# A nanobody against the dynein light chain of Emiliania huxleyi

The target is a dynein light chain from Emiliania huxleyi: MDDDEGVAFEGETIKPLVERIVQKEIAPDYLWNAKSSDLQSVVIENILKELAAENENAAREGKRPFKFVVLCELQQNVGAGLANACTCHWDSSTDGHCVFKYETEHVQALVTVYGVQN

The starting binder is a 124-residue nanobody: QVQLQESGGGLVQAGGSLRLSCAASEHSLSLGTLGWFRQAPGKEREFVAAIVWITGNTYYADSVKGRFTISRDNAKRTQYLQMSSLKPEDTAVYYCAAQEEIRYVGREEDYDYWGQGTQVTVSS

In silico complex, binder last:
């Protein structure tokens, strides 16, 4: 019988990683500007770097890796409304996501990490 | 700043069990990997076990697989190494270690924070 050592992707366990990176990269006094897309890219890349490293650990031990999607939405905090929704058709026993909202006086960041196992 | 404190070491007879604990300071919530290394006299420090926070995956050196179990208590910010079926060859100083960012779990150079170590002695 195969040793299935895959672990379910759980949003609460991912949240501290996302929070650490977002808080490191988006200072409380950061102002939205024409180069805010560069900041989004840095946040996404740093999250993916660590997720890829864990996939490499898993691969060395024959564990099933995850495929990841990371979204970063950055909005000026000016009182405009935003409605965002997502639903997934997937395997709820292994797949999952994390949504982390970071808000300062100046910006709102919504970072979502999806993990799916194939 | 993260500080790691081991406890639970001591003298035990072969075949016995021992549980090591490692407590981390107030910043441990953001640590990506928690691990244990050990160093026997005259030998290089070697990887024992690790747990990666985001996946819960556990990793073990071949020499301890099936005998040692790493776990964590999220509420207390504490990790544990349960050692069973101990052998004299397990005698070493055991070090708790942590990676702030997740990297390869088996390479000691990739760990950012280290405890002072706790002695485990297994008598025959």
């Amino acid at each position: 019988m195969d040793d299935d050592e895959g672990v379910a992707f759980e949003g609460e366990t991912i949240k501290p990683l996302v929070e650490r990176i977002v808080q490191k990269e988006i200072a409380p006094d950061y102002l939205w500007n024409a180069k805010s897309s560069d900041l989004q890219s840095v946040v996404i890349e740093n999250i993916l770097k660590e997720l890829a490293a864990e996939n490499e650990n898993a691969a060395r031990e024959g564990k099933r890796p995850f495929k990841f999607v990371v979204l970063c939405e950055l909005q000026q905090n000016v009182g405009a409304g935003l409605a965002n929704a997502c639903t997934c058709h997937w395997d709820s026993s292994t797949d999952g996501h994390c949504v982390f909202k970071y808000e300062t006086e100046h910006v709102q960041a919504l970072v979502t990490v999806y993990g799916v196992q194939n | 700043q993260v500080q790691l404190q081991e406890s639970g070491g001591g003298l035990v007879q072969a075949g016995g069990s021992l549980r090591l604990s490692c407590a981390a300071s107030e910043h441990s919530l953001s640590l990506g990997t928690l691990g244990w290394f050990r160093q026997a006299p005259g030998k290089e420090r070697e990887f024992v076990a690790a747990i990666v926070w985001i996946t819960g995956n556990t990793y073990y050196a071949d020499s301890v697989k099936g005998r040692f179990t790493i776990s964590r208590d999220n509420a207390k910010r504490t990790q544990y190494l349960q050692m069973s079926s101990l052998k004299p060859e397990d005698t070493a100083v055991y070090y708790c270690a942590a990676q702030e960012e997740i990297r390869y779990v088996g390479r000691e150079e990739d760990y950012d924070y280290w405890g002072q170590g706790t002695q485990v002695t297994v008598s025959s």

The site is largely helical. The binder's CDR1 and part of CDR2 meet the target helix from Thr13 to Arg20, while CDR2 and CDR3 lie along another, from Lys49 to Glu61. Numbering is sequential along each chain, with no antibody scheme. Nothing here is measured: all structures and binding effects are computational predictions. Each round modifies the running best, initially the starting design.

## CDR2 and CDR3 across the helices

Round 1 makes G32Q/I54V/Q99D, and predicted binding is much weaker. Binder Ile54 originally rests against target Ile14 and Leu17, with a backbone hydrogen bond to Thr13, while binder Gly32 and Gln99 have no steady contacts. The variant cannot be placed reliably, so no single change can be blamed.

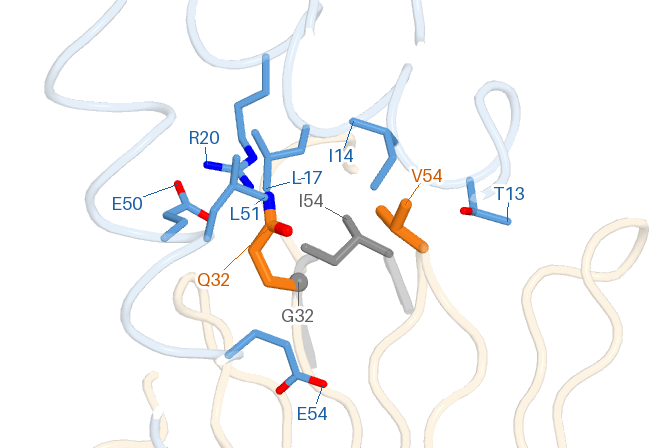
I54V and G32Q overlaid on the earlier pose near target Thr13, Ile14 and Leu17, with old side chains gray, new ones orange and target residues blue. The close-ups each come from a single predicted structure, whose polar contacts are dashed; some don't hold up in repeat predictions, and the text doesn't count them.

In round 2, I54S/I102V/Y104F scores far below the start. Binder Ile102 normally lies against target Glu50 and Glu54, and binder Tyr104 against target Arg60. No convincing pose emerges. Shrinking both isoleucines may remove too much nonpolar surface, though the three changes cannot be separated.

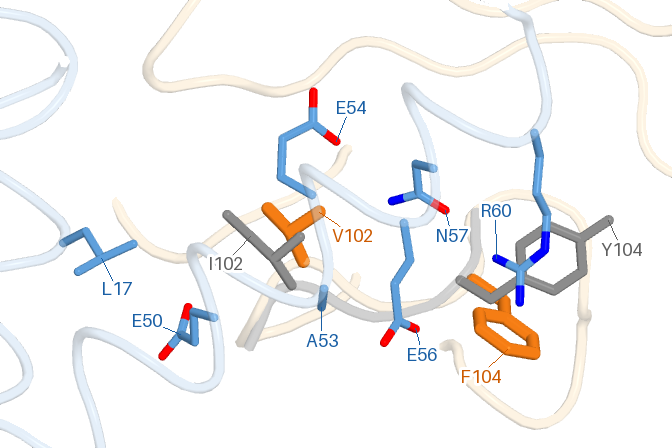
I102V and Y104F overlaid on the earlier pose, near target Glu50, Glu54 and Arg60.

Round 3, E101D alone, is predicted to weaken binding. The binder's glutamate forms a salt bridge with target Lys49; aspartate pairs with target Arg20 instead. Both sit against the like-charged target Glu50, so shortening the side chain apparently keeps the repulsion while compensating for it less well.

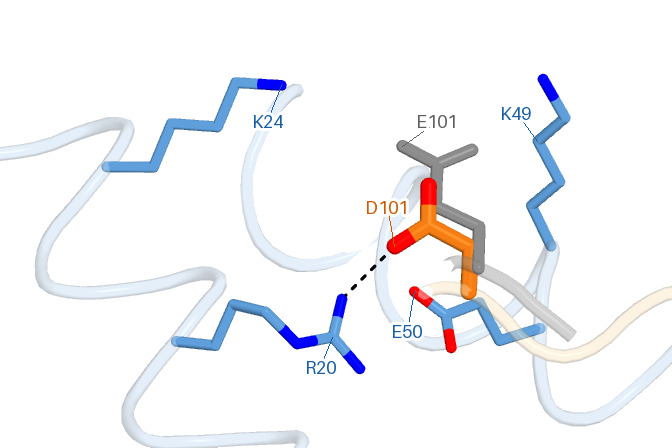
E101D among target Arg20, Lys24, Lys49 and Glu50.

Y59I, in round 4, is predicted to be very harmful. Binder Tyr59 hydrogen-bonds to target Glu54 and spreads over target Asn57, Ala58, Glu61 and Lys63. Isoleucine has neither the hydroxyl nor the broad ring, which probably explains why the complex no longer models with confidence.

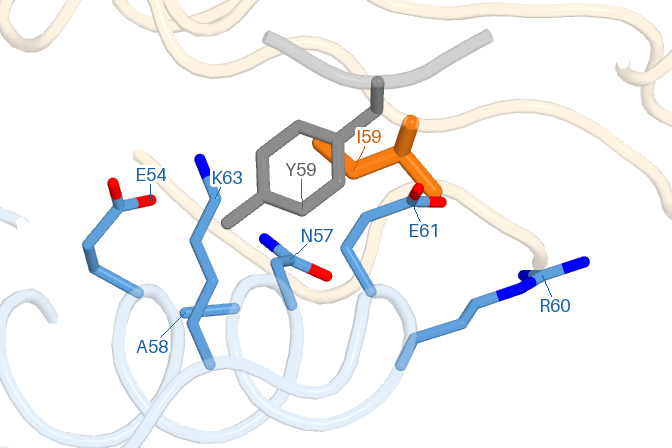
Y59I beside target Glu54, Asn57, Ala58, Glu61 and Lys63.

Round 5 brings S30D/I54R/T55S, and predicted binding falls sharply. In the starting design, binder Ser30 contacts target Arg20, and binder Thr55 hydrogen-bonds to target Glu54. The variant's placement is uncertain. A charged arginine facing target Ile14 and Leu17 is a plausible problem, but it is not tested alone.

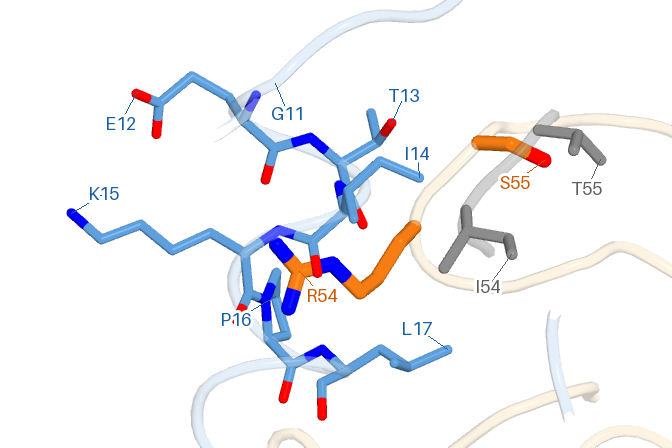
T55S and I54R overlaid on the earlier pose, near target Thr13, Ile14 and Leu17.

Round 6, Y59E/I102Y, also scores far below the start, without a dependable pose. It replaces the binder's Tyr59 ring with an acid beside target Glu54 and Glu61, and adds bulk where binder Ile102 meets the helix. Repulsion, crowding or simply the missing Tyr59 could be responsible.

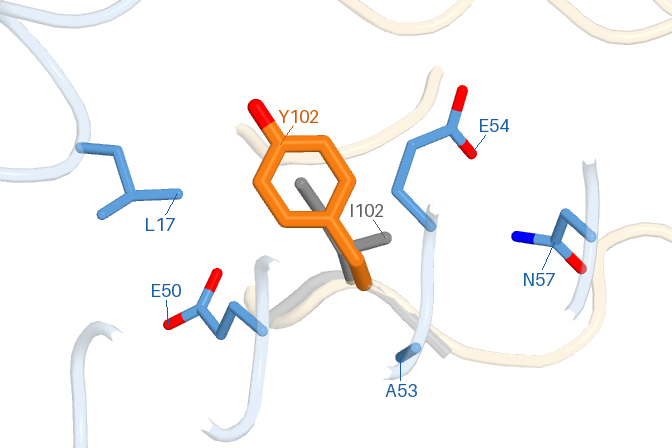
I102Y overlaid on the earlier pose, near target Leu17, Glu50, Ala53 and Glu54.

## Around target Arg60 and Thr13

With L29Y/I54V/Y104D in round 7, predicted binding is stronger. Binder Asp104 forms a salt bridge with target Arg60, where tyrosine only leaned against it. Binder Val54 keeps the isoleucine's contacts, and Tyr29 finds no steady partner where leucine grazed target Pro16. The new charge pair is the likeliest explanation, though it is not isolated. All three changes enter the running best.

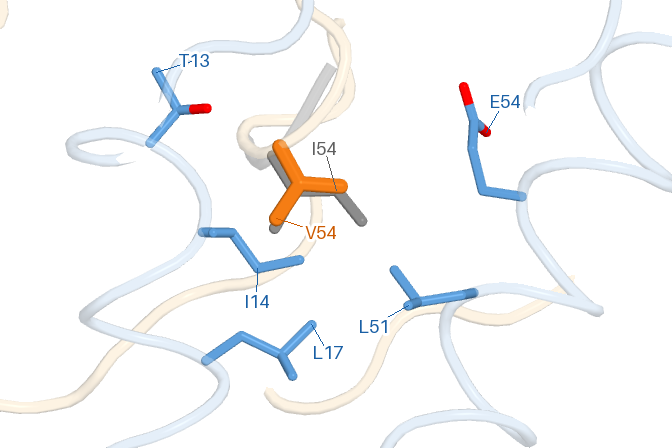
I54V beside target Thr13, Ile14 and Leu17.

Round 8 tries T55N/D104R, which is predicted to weaken binding greatly. Binder Thr55 hydrogen-bonds to target Glu54 and touches target Phe66, a fit asparagine may not reproduce. Meanwhile, Arg104 on the binder would confront target Arg60 with its own charge. With no trustworthy model of the variant, both explanations remain inferences.

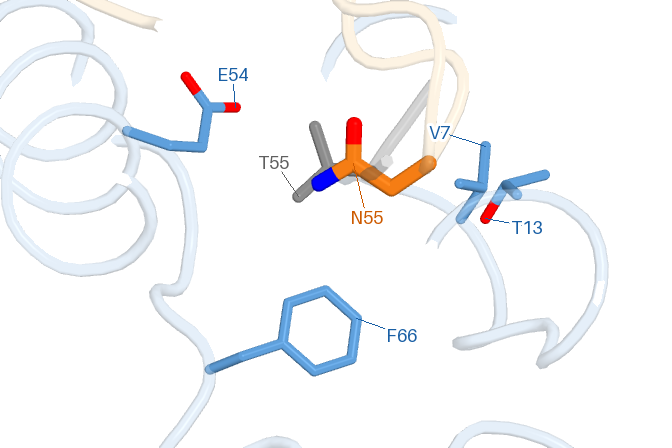
T55N overlaid on the earlier pose, near target Val7, Thr13, Glu54 and Phe66.

W53K, alone in round 9, scores above the running best and is carried forward. The binder's tryptophan lay against target Thr13 and hydrogen-bonded to its backbone; lysine only brushes target Thr13 and Pro16. Next door, however, binder Val54 exchanges target Leu17 for Phe9 and Leu51. Removing the large ring may let CDR2 settle into better hydrophobic packing.

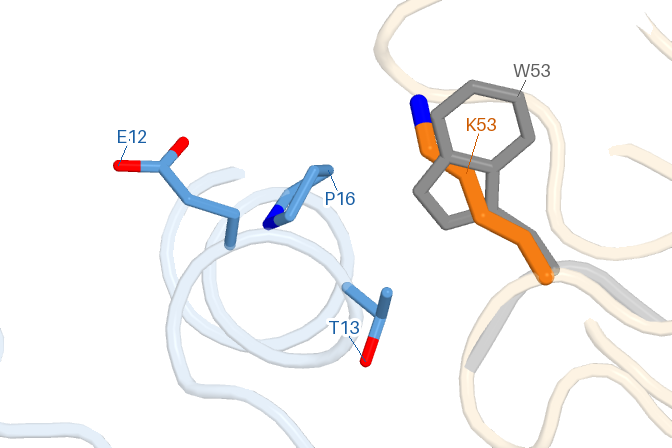
W53K beside target Glu12, Thr13 and Pro16.

## CDR1 and the rim of the site

Round 10 pairs S30I/G106R, and predicted binding is weaker. Binder Arg106 gains a salt bridge to target Glu61, where glycine had no steady contact. But binder Ile30 loses the serine's backbone hydrogen bond to target Arg20, and binder Tyr29, which in the running best now rests on target Pro16, comes away. The CDR1 losses seem to outweigh the new pair.

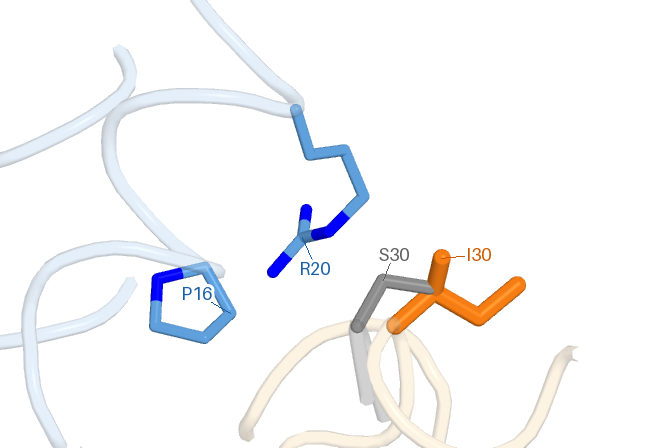
S30I beside target Pro16 and Arg20.

In round 11, Y29S/E101V is predicted to be very harmful. Binder Tyr29 covers target Pro16 and hydrogen-bonds to Glu19, whereas serine scarcely reaches the proline. Binder Val101 still touches target Glu50 but lacks the glutamate's salt bridge, which in the running best goes to target Lys24. Removing a like-charge neighbor apparently does not repay these losses.

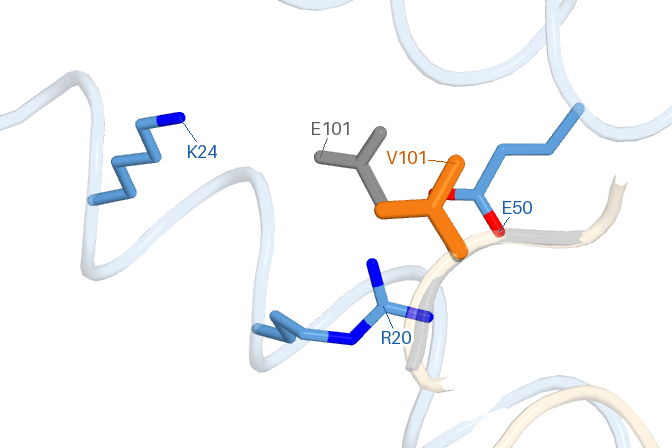
E101V among target Arg20, Lys24 and Glu50.

Round 12, S30I/L31N/G56S, scores below the running best. None of the new residues holds a steady contact, and binder Val54 slips off target Phe9 and Leu51. As in round 10, isoleucine at binder position 30 comes with loss of the backbone bond to target Arg20, making it a shared suspect.

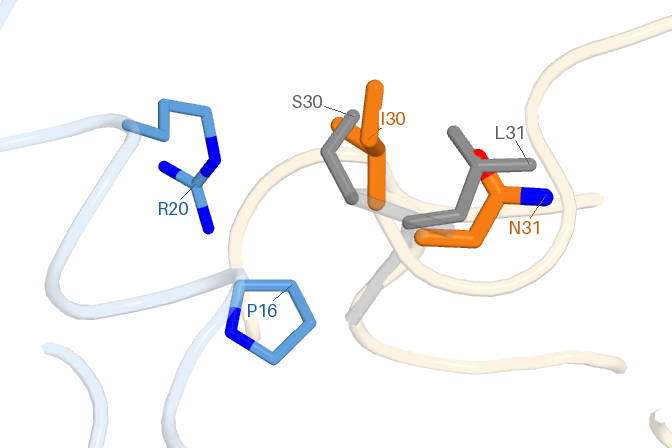
L31N and S30I near target Pro16 and Arg20.

Predicted binding is much weaker with Y29Q/G56W/T58L in round 13, and the pose is unresolved. The changes remove the binder's Tyr29 ring, put bulk where Gly56 skims target Glu5 and Val7, and alter binder Thr58, which has a backbone hydrogen bond to target Lys63. Any of these might contribute.

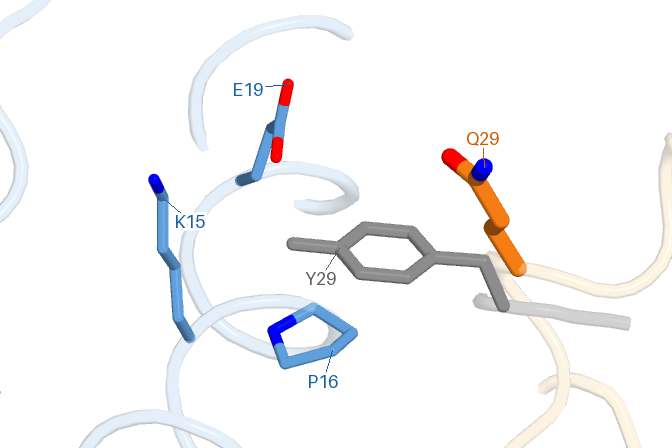
Y29Q overlaid on the earlier pose, near target Lys15, Pro16 and Glu19.

## The target's N-terminal loop and Glu54

Round 14 combines G32Q/G56S/G106R and leaves predicted binding about the same, so the running best stays. Binder Gln32 hydrogen-bonds to the backbone of target Thr13, binder Ser56 to target Glu10, and binder Arg106 pairs with target Glu61. CDR2 also gains backbone bonds to target Ala8 and Glu10. Losses may cancel these gains: binder Ser30 and Glu100 give up contacts with target Arg20, and binder Val54 leaves target Leu51.

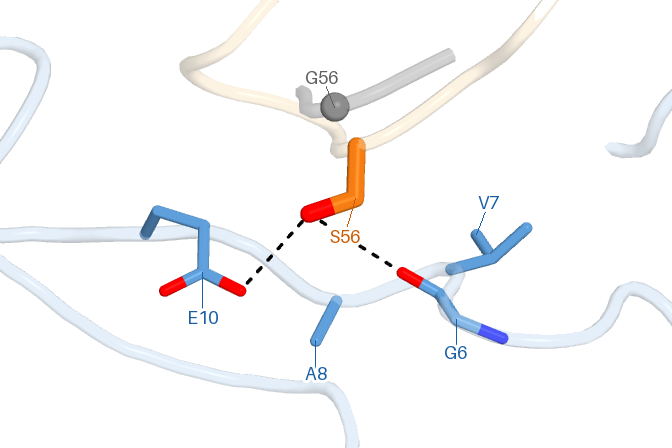
G56S beside target Gly6, Val7, Ala8 and Glu10.

N57K, in round 15, is predicted to weaken binding severely. Binder Asn57 hydrogen-bonds to target Glu54 and lies against target Lys63. Lysine might seem a good partner for the acid, yet no reliable complex results. It is probably too long for that bond and brings positive charge too near the target's lysine.

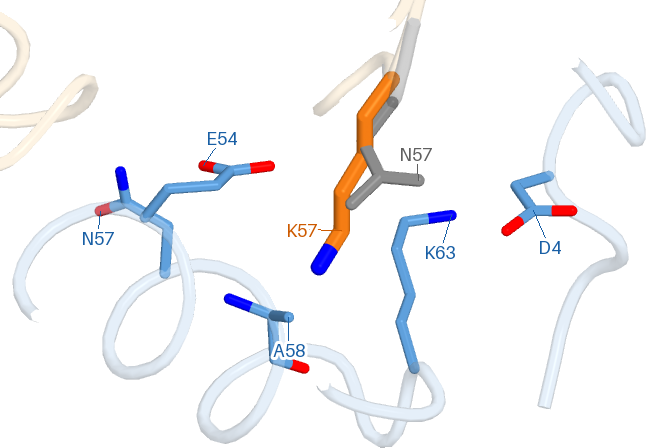
N57K overlaid on the earlier pose, near target Glu54, Ala58 and Lys63.

Round 16 makes T55W/D104N, which scores below the running best. Binder Trp55 reaches widely, touching target Val7, Phe9, Ile14 and Phe68 among others, but sacrifices the hydrogen bond to target Glu54. Binder Asn104 reduces the salt bridge with target Arg60 to a neutral hydrogen bond, and binder Val54, Asn57 and Ile102 each lose some earlier packing. The extra nonpolar contact seems insufficient compensation.

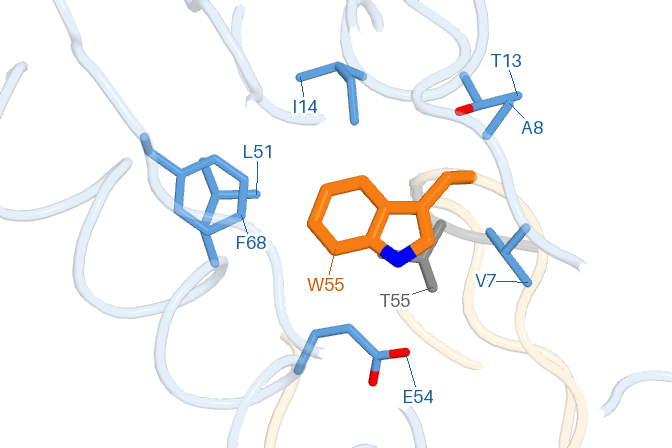
T55W among target Val7, Ile14, Glu54 and Phe68.

In round 17, V52Y/E100Q/V105P is predicted to be very harmful. In the running best, binder Val52 sits against target Glu54, and binder Glu100 and Val105 make backbone hydrogen bonds to target Arg20 and Asn57, respectively. Tyrosine could crowd the center, and proline, lacking an amide hydrogen, could disturb CDR3's backbone bonding. The variant's pose is too uncertain to decide.

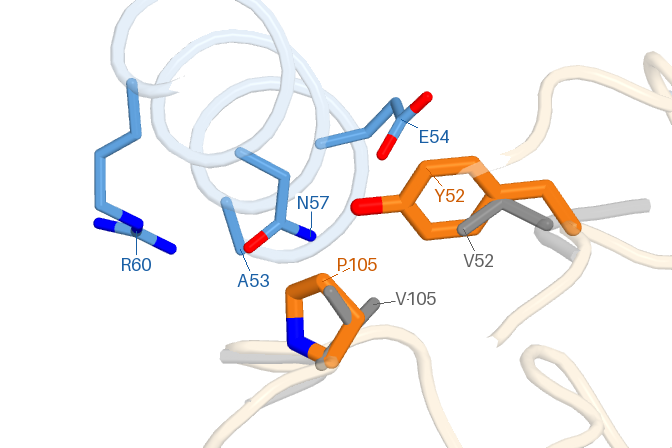
V52Y and V105P overlaid on the earlier pose, near target Ala53, Glu54, Asn57 and Arg60.

Round 18, G32Q/G106R, is predicted to strengthen binding, and both changes are kept. Where the glycines had no steady partners, binder Gln32 bonds to the backbone of target Thr13 and binder Arg106 pairs with target Glu61. Binder Val54 and Thr55 gain backbone-to-backbone bonds with target Glu10 and Ala8, although Val54 leaves target Leu51. Binder Ser30 releases target Arg20 and replaces binder Tyr29 on target Pro16.

Round 14 differs only by G56S, so that serine appears to cost something despite its hydrogen bond. With G32Q and I54V both accommodated, suspicion for round 1 falls on Q99D, though the backgrounds differ.

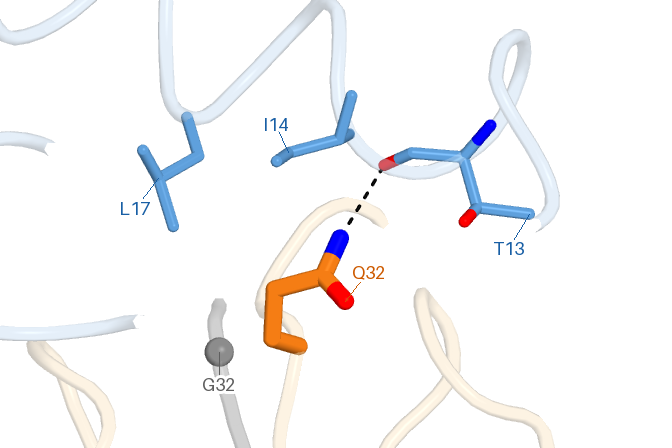
G32Q beside target Thr13, Ile14 and Leu17.

## The whole interface

The overall best design carries L29Y/G32Q/W53K/I54V/Y104D/G106R, with a confidently modelled interface and much stronger predicted binding than the start.

Its sequence is: QVQLQESGGGLVQAGGSLRLSCAASEHSYSLQTLGWFRQAPGKEREFVAAIVKVTGNTYYADSVKGRFTISRDNAKRTQYLQMSSLKPEDTAVYYCAAQEEIRDVRREEDYDYWGQGTQVTVSS

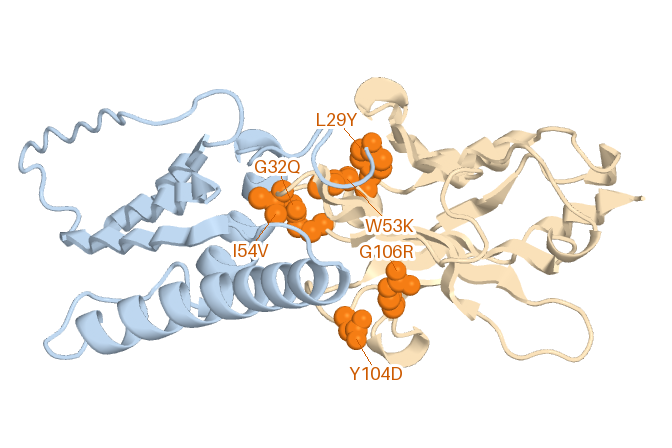
The final complex, with the target pale blue, the binder pale orange and side chains that differ from the start as orange spheres.

The predictions favor a binder that surrounds target Glu54 with neutral hydrogen-bonding side chains: compact Thr55 and Asn57, and aromatic Tyr59. Beside them, they favor modest branched hydrophobes, with binder Val54 on target Phe9 and Ile14 and binder Ile102 between the helices. Lysine is preferred to tryptophan at binder position 53, and glycine to serine at 56, where CDR2 runs along the target's N-terminal loop.

Toward the edges, the favored designs match charges, with binder Asp104 facing target Arg60 and binder Arg106 joining framework Lys65 at target Glu61, while binder Gln32 reaches the target backbone. These changes arrive in combinations, so their individual shares are unknown. Glutamate is preferred to aspartate at binder position 101, although its salt bridge is absent from the final model.

The predictions argue against replacing binder Tyr59 or Asn57 and, less directly, against a polar or charged residue at 54, isoleucine at 30 or a positive charge at 104. Added contacts tend to be favored only when the hydrogen bonds around target Glu54 survive, and even then they do not assure stronger predicted binding.